The target, an ATP-dependent DNA ligase family profile domain-containing protein from a Gemmatimonadales bacterium: MPTSSHPKPSDLRRAAGLPHINPLVLVSRTDPFDNPDWLFEPKYDGFRGILYTSSLGCEIRSRRDFQFDRFGDLCNRIAGVLGQREAILDGEIVALNRQGKPVFRDLIRGQGFIAFAAFDLLWLDGTDLRSQPLAERKRLLGDLLPEDTGPLYKILTLEEHGRALFSAIKKMDLEGIVAKRKADPYTPATQWSKIKNPGYSQGEGRGDLFRPRERRRAERVTE

The starting minibinder, 65 residues long: MKELNIVVQEFTIKGRKVYLVLVEDEDGEVYFKLVDADTGEVLYVLEDPEEMNKFLFNDYREFLD

Structure prediction before any mutation:
């Protein structure tokens, strides 16, 4: 049997000279809306992750900055897709079923196809992108990954038509949408708006004690 | 009254440029369709929620063969 010793968690950020990213907060909004200065995206049900990669390795950090060791294989595959480029991605770790739908219970239990759905690019090859408008960071993310290469995917994003997207999201039985201003930088003052689907089937019973405890424990275990 | 068509994404499948289009029809129903970007031909209509989900992550090639 192997000994109980294990290497200390990697701190790629320190070794590679990368900044600590505080993930942007989402604020609740009740109703979808249309606005040409805004981008709208599906809100996928999973774990928020900040992915750090460079020639020195890869790590994913949770919303509360715990290292997600259990997603090491996911991280290594993404680093390979990015060719060891120095980058920081903001995204959602999801477990996809055979129909391509995120299933939160599968994520908690380590089942399904584990993927990273990226929605922002914060750092690229020595350049801090956080002061750039979201629209520019999205364009650079598209340049970095011109074709989705599993397990790394770009989240679908559309301009202006939040109501139509929300209607589609309800039909697809997904968690909701996120609305973001095109011109916003990635800063502590920036707020993204979440608009939840009240009919979302995977939200029922989630308030039970078992689910929140398992989710918090899973995040802490990856330290 | 008027059908709304929103080009959401452009991508290439087997050398073919394709748009993913979000549609809101005259009755207020929403769905997606795949459209040949060069000819405007509707290649596939994604109305079933299962098809819509299946397409978005990995199954789009299935809908064009």

The site centered on a target helix carrying Ala164, Ser167, Ala168, Lys171 and Met172. The binder laid its second and third strands and its first helix against it, while its first strand met the target's Leu156, Leu158 and His161. In a binder loop, Leu56 touched the target's Met172, and Phe57 reached its Tyr44, Leu96 and Tyr153. All structures and binding outcomes here are predictions, with no measurements behind them.

Each mutant was compared with its parent, the best design at that point. Leu22Val changed a residue on the binder's second strand that rested against the target's Ala164. The swap was computed to be unfavorable. Valine lost that contact and only grazed the target's Leu158, so it was probably too short to fill the space. A new salt bridge from binder Glu29 to target Lys171 did not make up the difference.

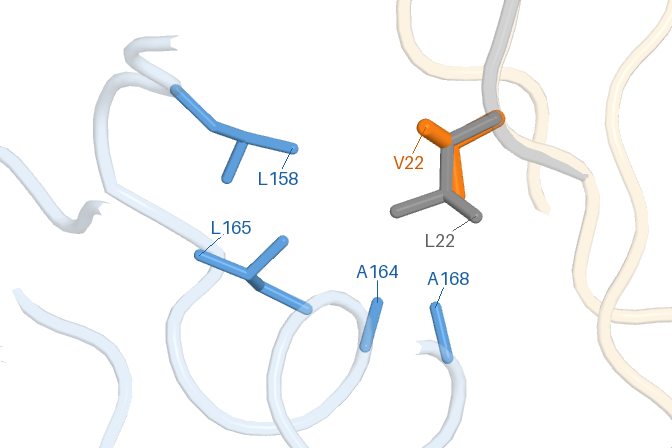
Leu22Val, with the old side chain in gray, the new one in orange, and target Leu158, Ala164, Leu165 and Ala168 in blue. Dashes in these pictures mark polar contacts in a single prediction; the discussion ignores those that don't recur across predictions.

Glu62Gly removed a side chain in the binder's second helix that had no lasting contact with the target. It was computed to be favorable, and this mutant became the parent. Glycine made no stable contact either, and binder Phe32 came away from target Ala168, so the contacts did not explain the gain.

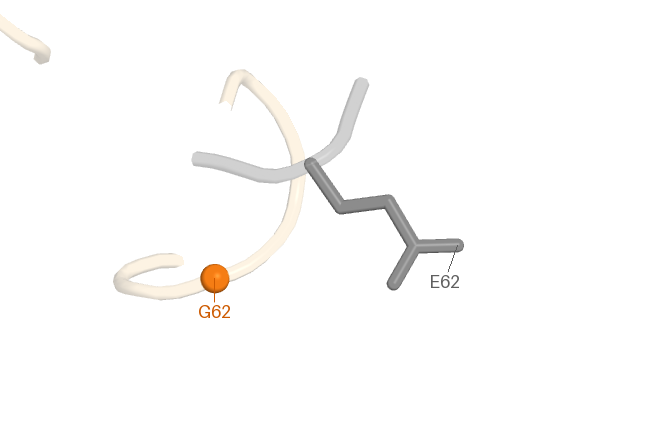
Glu62Gly, with the old binder laid onto the new pose and no target residue near enough to draw.

Leu22Phe put an aromatic ring in place of the leucine lying on the target's Ala164. The computed effect was neutral, and the parent was kept. The ring touched target Leu158, Ala164 and Ala168, and binder Glu24 also reached Ala164. Apparently there was room for a larger hydrophobic group, but leucine already did the job.

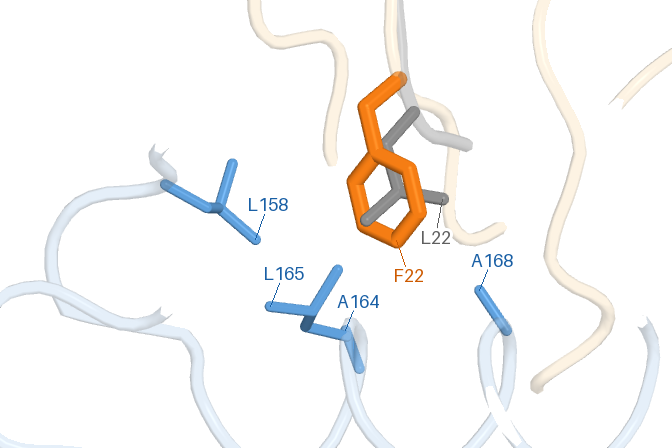
Leu22Phe beside target Leu158, Ala164, Leu165 and Ala168.

On the binder's third strand, Val30Thr altered a valine that sat against the target's Ser167 and Ala168 and hydrogen-bonded through its backbone to Lys171. This was computed to be unfavorable. Threonine kept those contacts, touched target Ala164 and bonded to the backbone of Ala168, while binder Glu47 lost its backbone bond to Lys171. The two side chains are similar in shape, so burying a hydroxyl may have cost more than the new bond repaid.

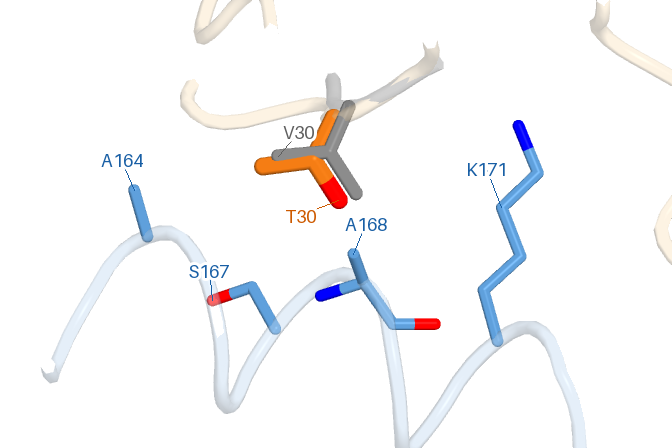
Val30Thr with target Ala164, Ser167, Ala168 and Lys171.

Gln9Asn shortened an amide side chain on the binder's first strand that only brushed the target's Leu156. Computed to be favorable, it was carried forward. Asn9 settled against Leu156, and hydrogen bonds appeared between the backbones of binder Val8 and target Thr157, from binder Thr12 to target Glu147, and from binder Asp59 to target Tyr153. The shorter side chain may have let the strand lie closer, outweighing the contacts lost between binder Phe57 and target Pro102 and between binder Asn58 and target Asp148.

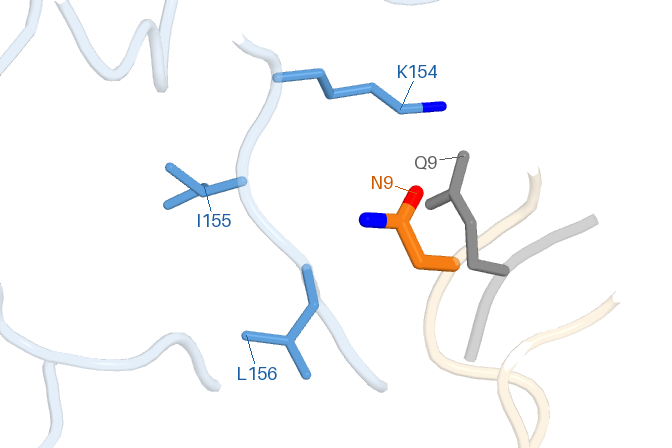
Gln9Asn alongside target Lys154, Ile155 and Leu156.

Leu56Trp enlarged the binder loop residue nestled among the target's Pro102, Met172 and Leu174. The swap was computed to be strongly unfavorable. Tryptophan met target Pro42, Leu156, Leu165 and Met172, and the binder shifted. Its Glu29 and Phe57 gained contacts, but Val8 lost its hold on target Leu156 and Thr157, and Thr12 lost its side-chain bond to target Glu147. The indole was probably too bulky to fit without displacing the first strand.

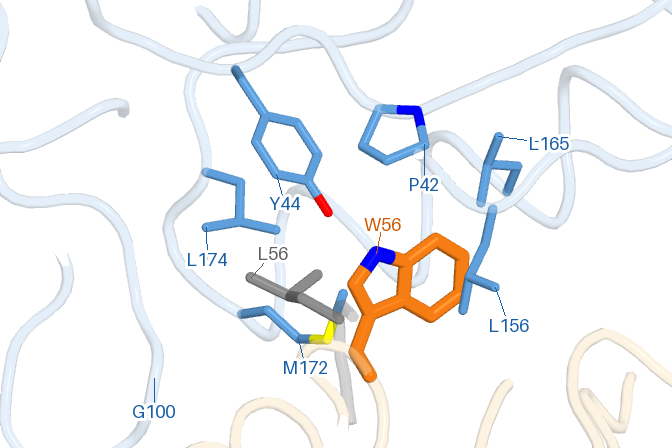
Leu56Trp among target Pro42, Tyr44, Gly100, Leu156, Leu165, Met172 and Leu174.

Ile6Glu placed a charge on the binder's first strand, where isoleucine had leaned on the target's His161. It was computed to be highly unfavorable. The mutant could not be placed reliably on the target, leaving no new contacts to interpret. Plausibly the histidine needed a nonpolar partner, and glutamate is also a poorer strand former than isoleucine.

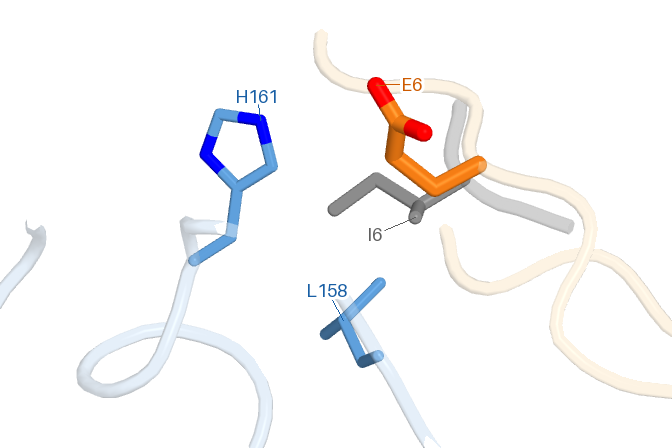
Ile6Glu with target Leu158 and His161.

In Leu56Phe, a phenyl ring replaced the branched side chain that touched target Pro102, Met172 and Leu174. The computed result was unfavorable. Phenylalanine contacted target Pro42, Leu156, Leu165, Ile169, Met172 and Leu174, yet the binder's first strand lost the interactions that Val8, Asn9 and Thr12 had gained with Gln9Asn. As with tryptophan, extra bulk in this pocket seemed to come at that strand's expense.

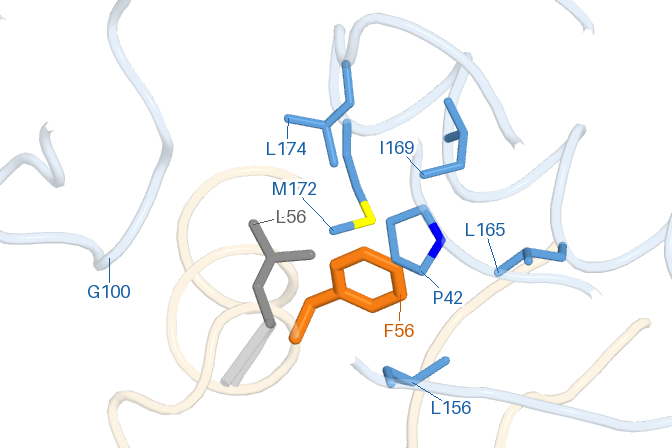
Leu56Phe among target Pro42, Gly100, Leu156, Leu165, Ile169, Met172 and Leu174.

Glu50Asn took the charge off a residue in the binder's first helix that skimmed the target's Gln99. This mutant was computed to be unfavorable. Asparagine lay more fully against Gln99, and binder Phe32 and Phe57 gained packing. However, binder Val8 and Glu47 lost their backbone bonds to target Thr157 and Lys171, respectively, and Asn9 left target Leu156. Those losses may have outweighed the gains.

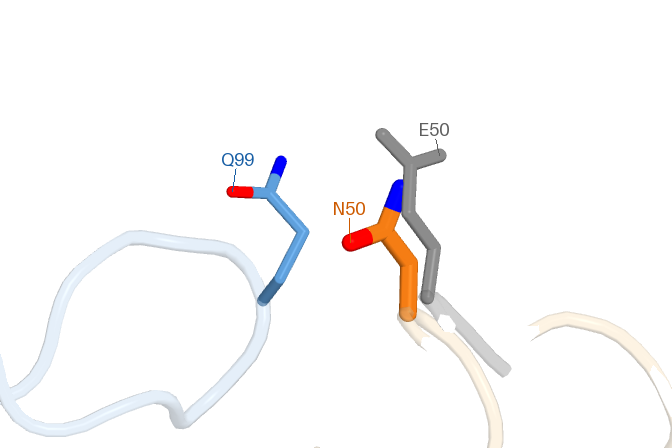
Glu50Asn next to target Gln99.

Tyr60Lys, in the binder's second helix, replaced a ring in marginal contact with the target's Asp148. It was computed to be unfavorable. Lysine formed a salt bridge with target Glu147, and binder Glu29, Phe32 and Asn58 picked up contacts, but the first-strand interactions gained at Val8, Asn9 and Thr12 disappeared. Lysine may have competed with Thr12 for the same carboxylate.

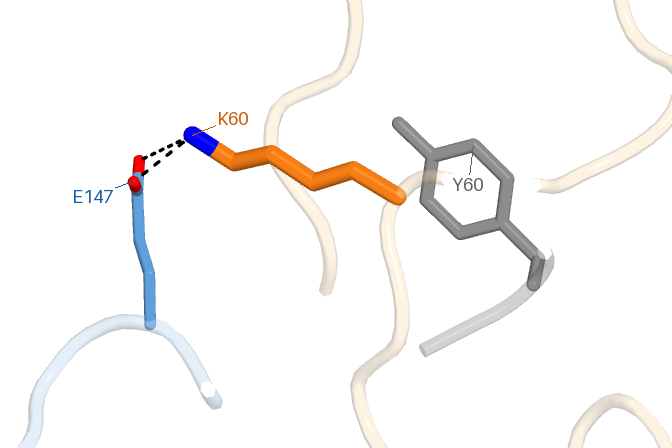
Tyr60Lys near target Glu147, with the old binder laid onto the new pose.

Thr12Leu exchanged a first-strand binder residue that hydrogen-bonded to the target's Glu147 through both backbone and side chain. The exchange was computed to be unfavorable. Leucine merely rested against Glu147, and binder Asp59 let go of target Tyr153, although Phe57 regained target Pro102. A hydroxyl likely suited this acidic neighbor better than a hydrocarbon did.

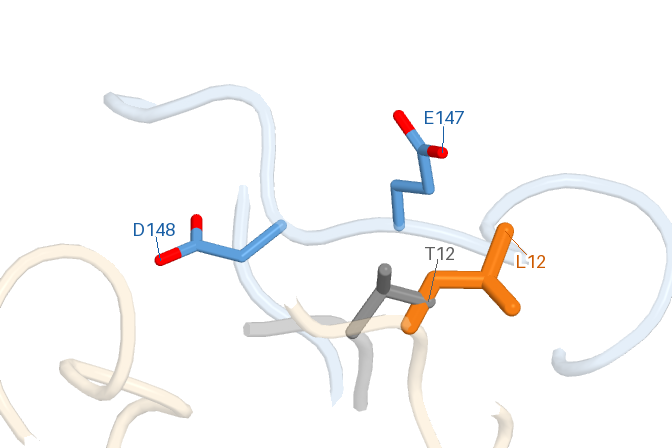
Thr12Leu beside target Glu147 and Asp148.

Glu47Lys reversed the charge of a binder loop residue whose backbone bonded to the target's Lys171. The reversal was computed to be favorable and joined the parent. The backbone bond persisted, and binder Glu29 formed a salt bridge with Lys171. Removing a rival acid may have freed Lys171 for Glu29, though the same bridge had appeared in unfavorable mutants and was no guarantee of improvement.

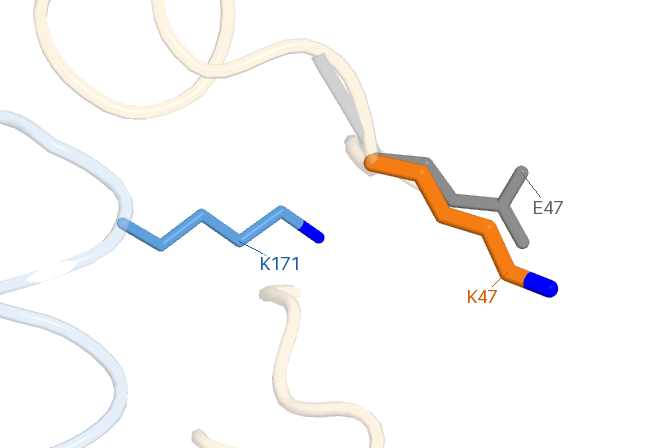
Glu47Lys with target Lys171.

Glu50His put an imidazole where the binder's glutamate lightly touched the target's Gln99. It was computed to be neutral and was not retained. Histidine made equally slight contact with Gln99, and nothing changed elsewhere. This suggested that the charge was dispensable, and that asparagine had fared worse for some other reason.

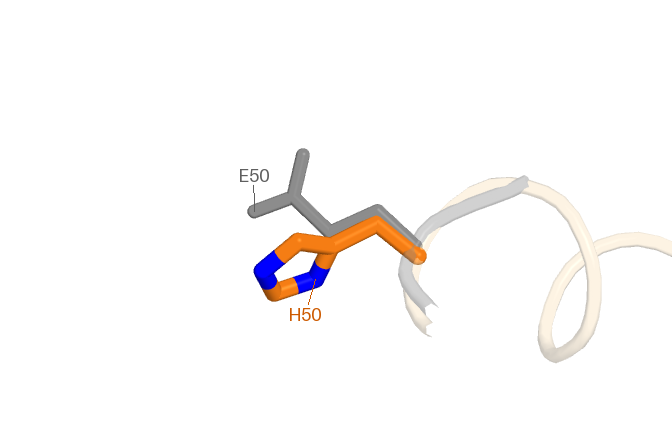
Glu50His, with no target residue close enough to be shown.

Leu22Tyr brought a phenol to the binder position facing the target's Ala164. This was computed to be severely unfavorable, and no dependable binding pose emerged. Since phenylalanine had been tolerated, the hydroxyl was the likely cause, either overfilling the space or burying a polar group without a partner.

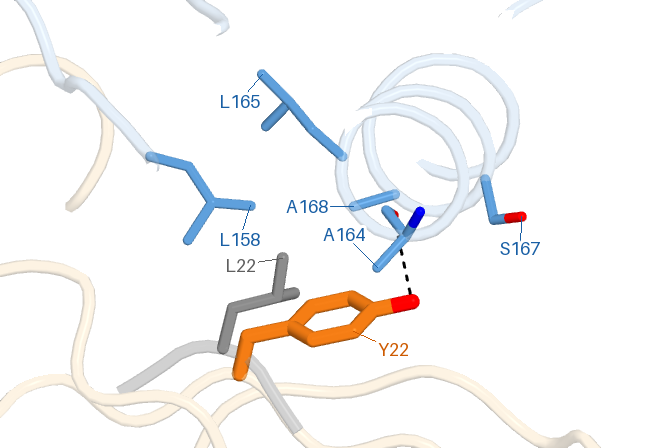
Leu22Tyr with target Leu158, Ala164, Leu165, Ser167 and Ala168.

Val30Phe added bulk where the binder's valine met target Ser167 and Ala168. The computed outcome was strongly unfavorable. Phenylalanine kept the backbone bond to target Lys171 but lay on Ala164 and Ser167, leaving Ala168, while binder Glu50 settled against target Gln99. The ring probably could not tuck in so close to the helix.

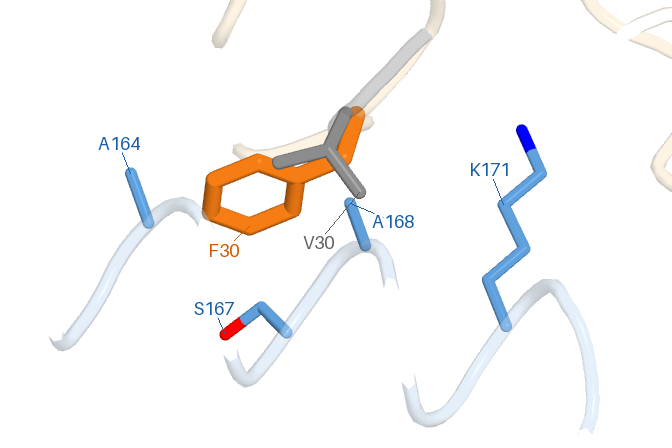
Val30Phe beside target Ala164, Ser167, Ala168 and Lys171.

Asn58Gly removed a binder loop side chain that just reached the target's Asp148. The swap was computed to be neutral, so the parent stood. Glycine had no persistent contact, and binder Ile6 gained one with target Leu158. The asparagine appeared to contribute little.

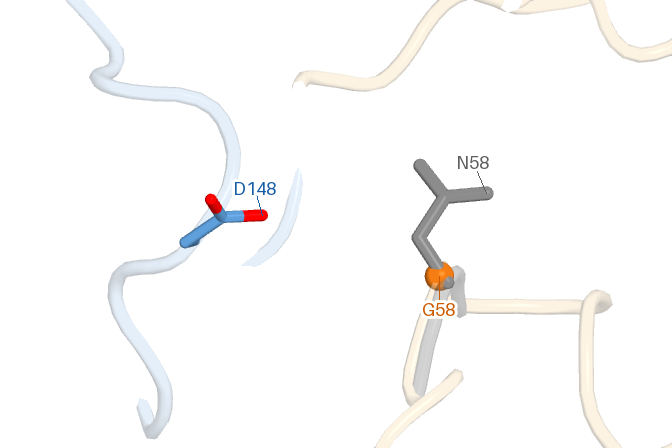
Asn58Gly near target Asp148.

Val30Gln set a longer, polar side chain in place of the valine on target Ser167 and Ala168. It was computed to be highly unfavorable. Glutamine kept valine's contacts and added target Ala164, but binder Phe32 lost target Met172, and both Lys47 and Met52 of the binder lost target Lys171. Together with threonine and phenylalanine, this pointed to a position that needed to be both small and nonpolar.

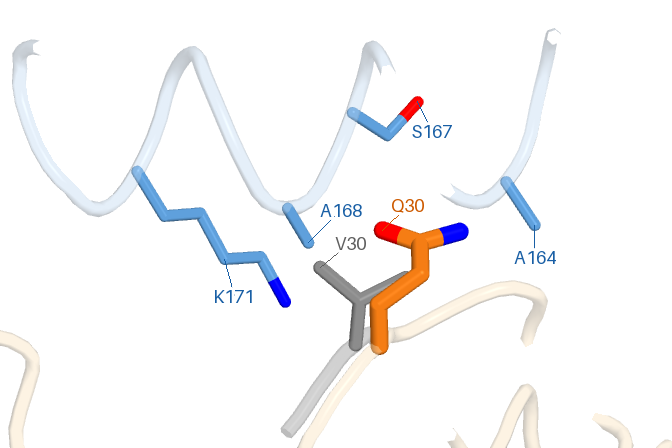
Val30Gln with target Ala164, Ser167, Ala168 and Lys171.

The best design, Gln9Asn/Glu47Lys/Glu62Gly, was computed to be far more favorable than the start: MKELNIVVNEFTIKGRKVYLVLVEDEDGEVYFKLVDADTGEVLYVLKDPEEMNKFLFNDYRGFLD

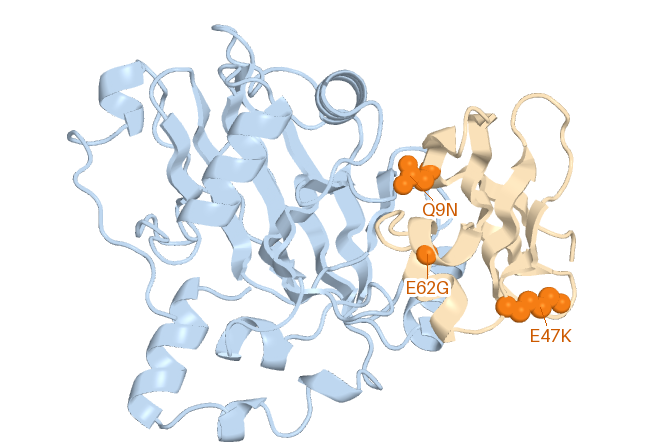
The final complex, with the target in pale blue, the binder in pale orange and Gln9Asn/Glu47Lys/Glu62Gly as orange spheres.

Against this target, the predictions favored a hydrophobic core of closely matched size. That meant compact Val30 on the target's Ser167 and Ala168, leucine or phenylalanine at binder position 22 over Ala164, and Leu56 in the pocket around target Pro102, Met172 and Leu174. Binder Phe57 covered the neighboring patch around target Tyr44, Leu96 and Tyr153, while binder Phe32, Pro49, Met52 and Asn53 gathered around target Lys171 and Met172, although none of these was varied.

Around that core, the predictions favored a well-seated first strand on the binder, with nonpolar Ile6 on target His161, Val8 paired with the backbone of target Thr157, a short asparagine at position 9, and the Thr12 hydroxyl on target Glu147. The target's Lys171 was best served by binder Glu29 and the backbones of residues 30 and 47. Lysine was preferred to glutamate at 47, as was glycine at 62, away from the interface. The swaps to avoid were aromatics at 56, polar or bulky residues at 30, valine or tyrosine at 22, an acid at 6, and any that bought local contacts by loosening the first strand.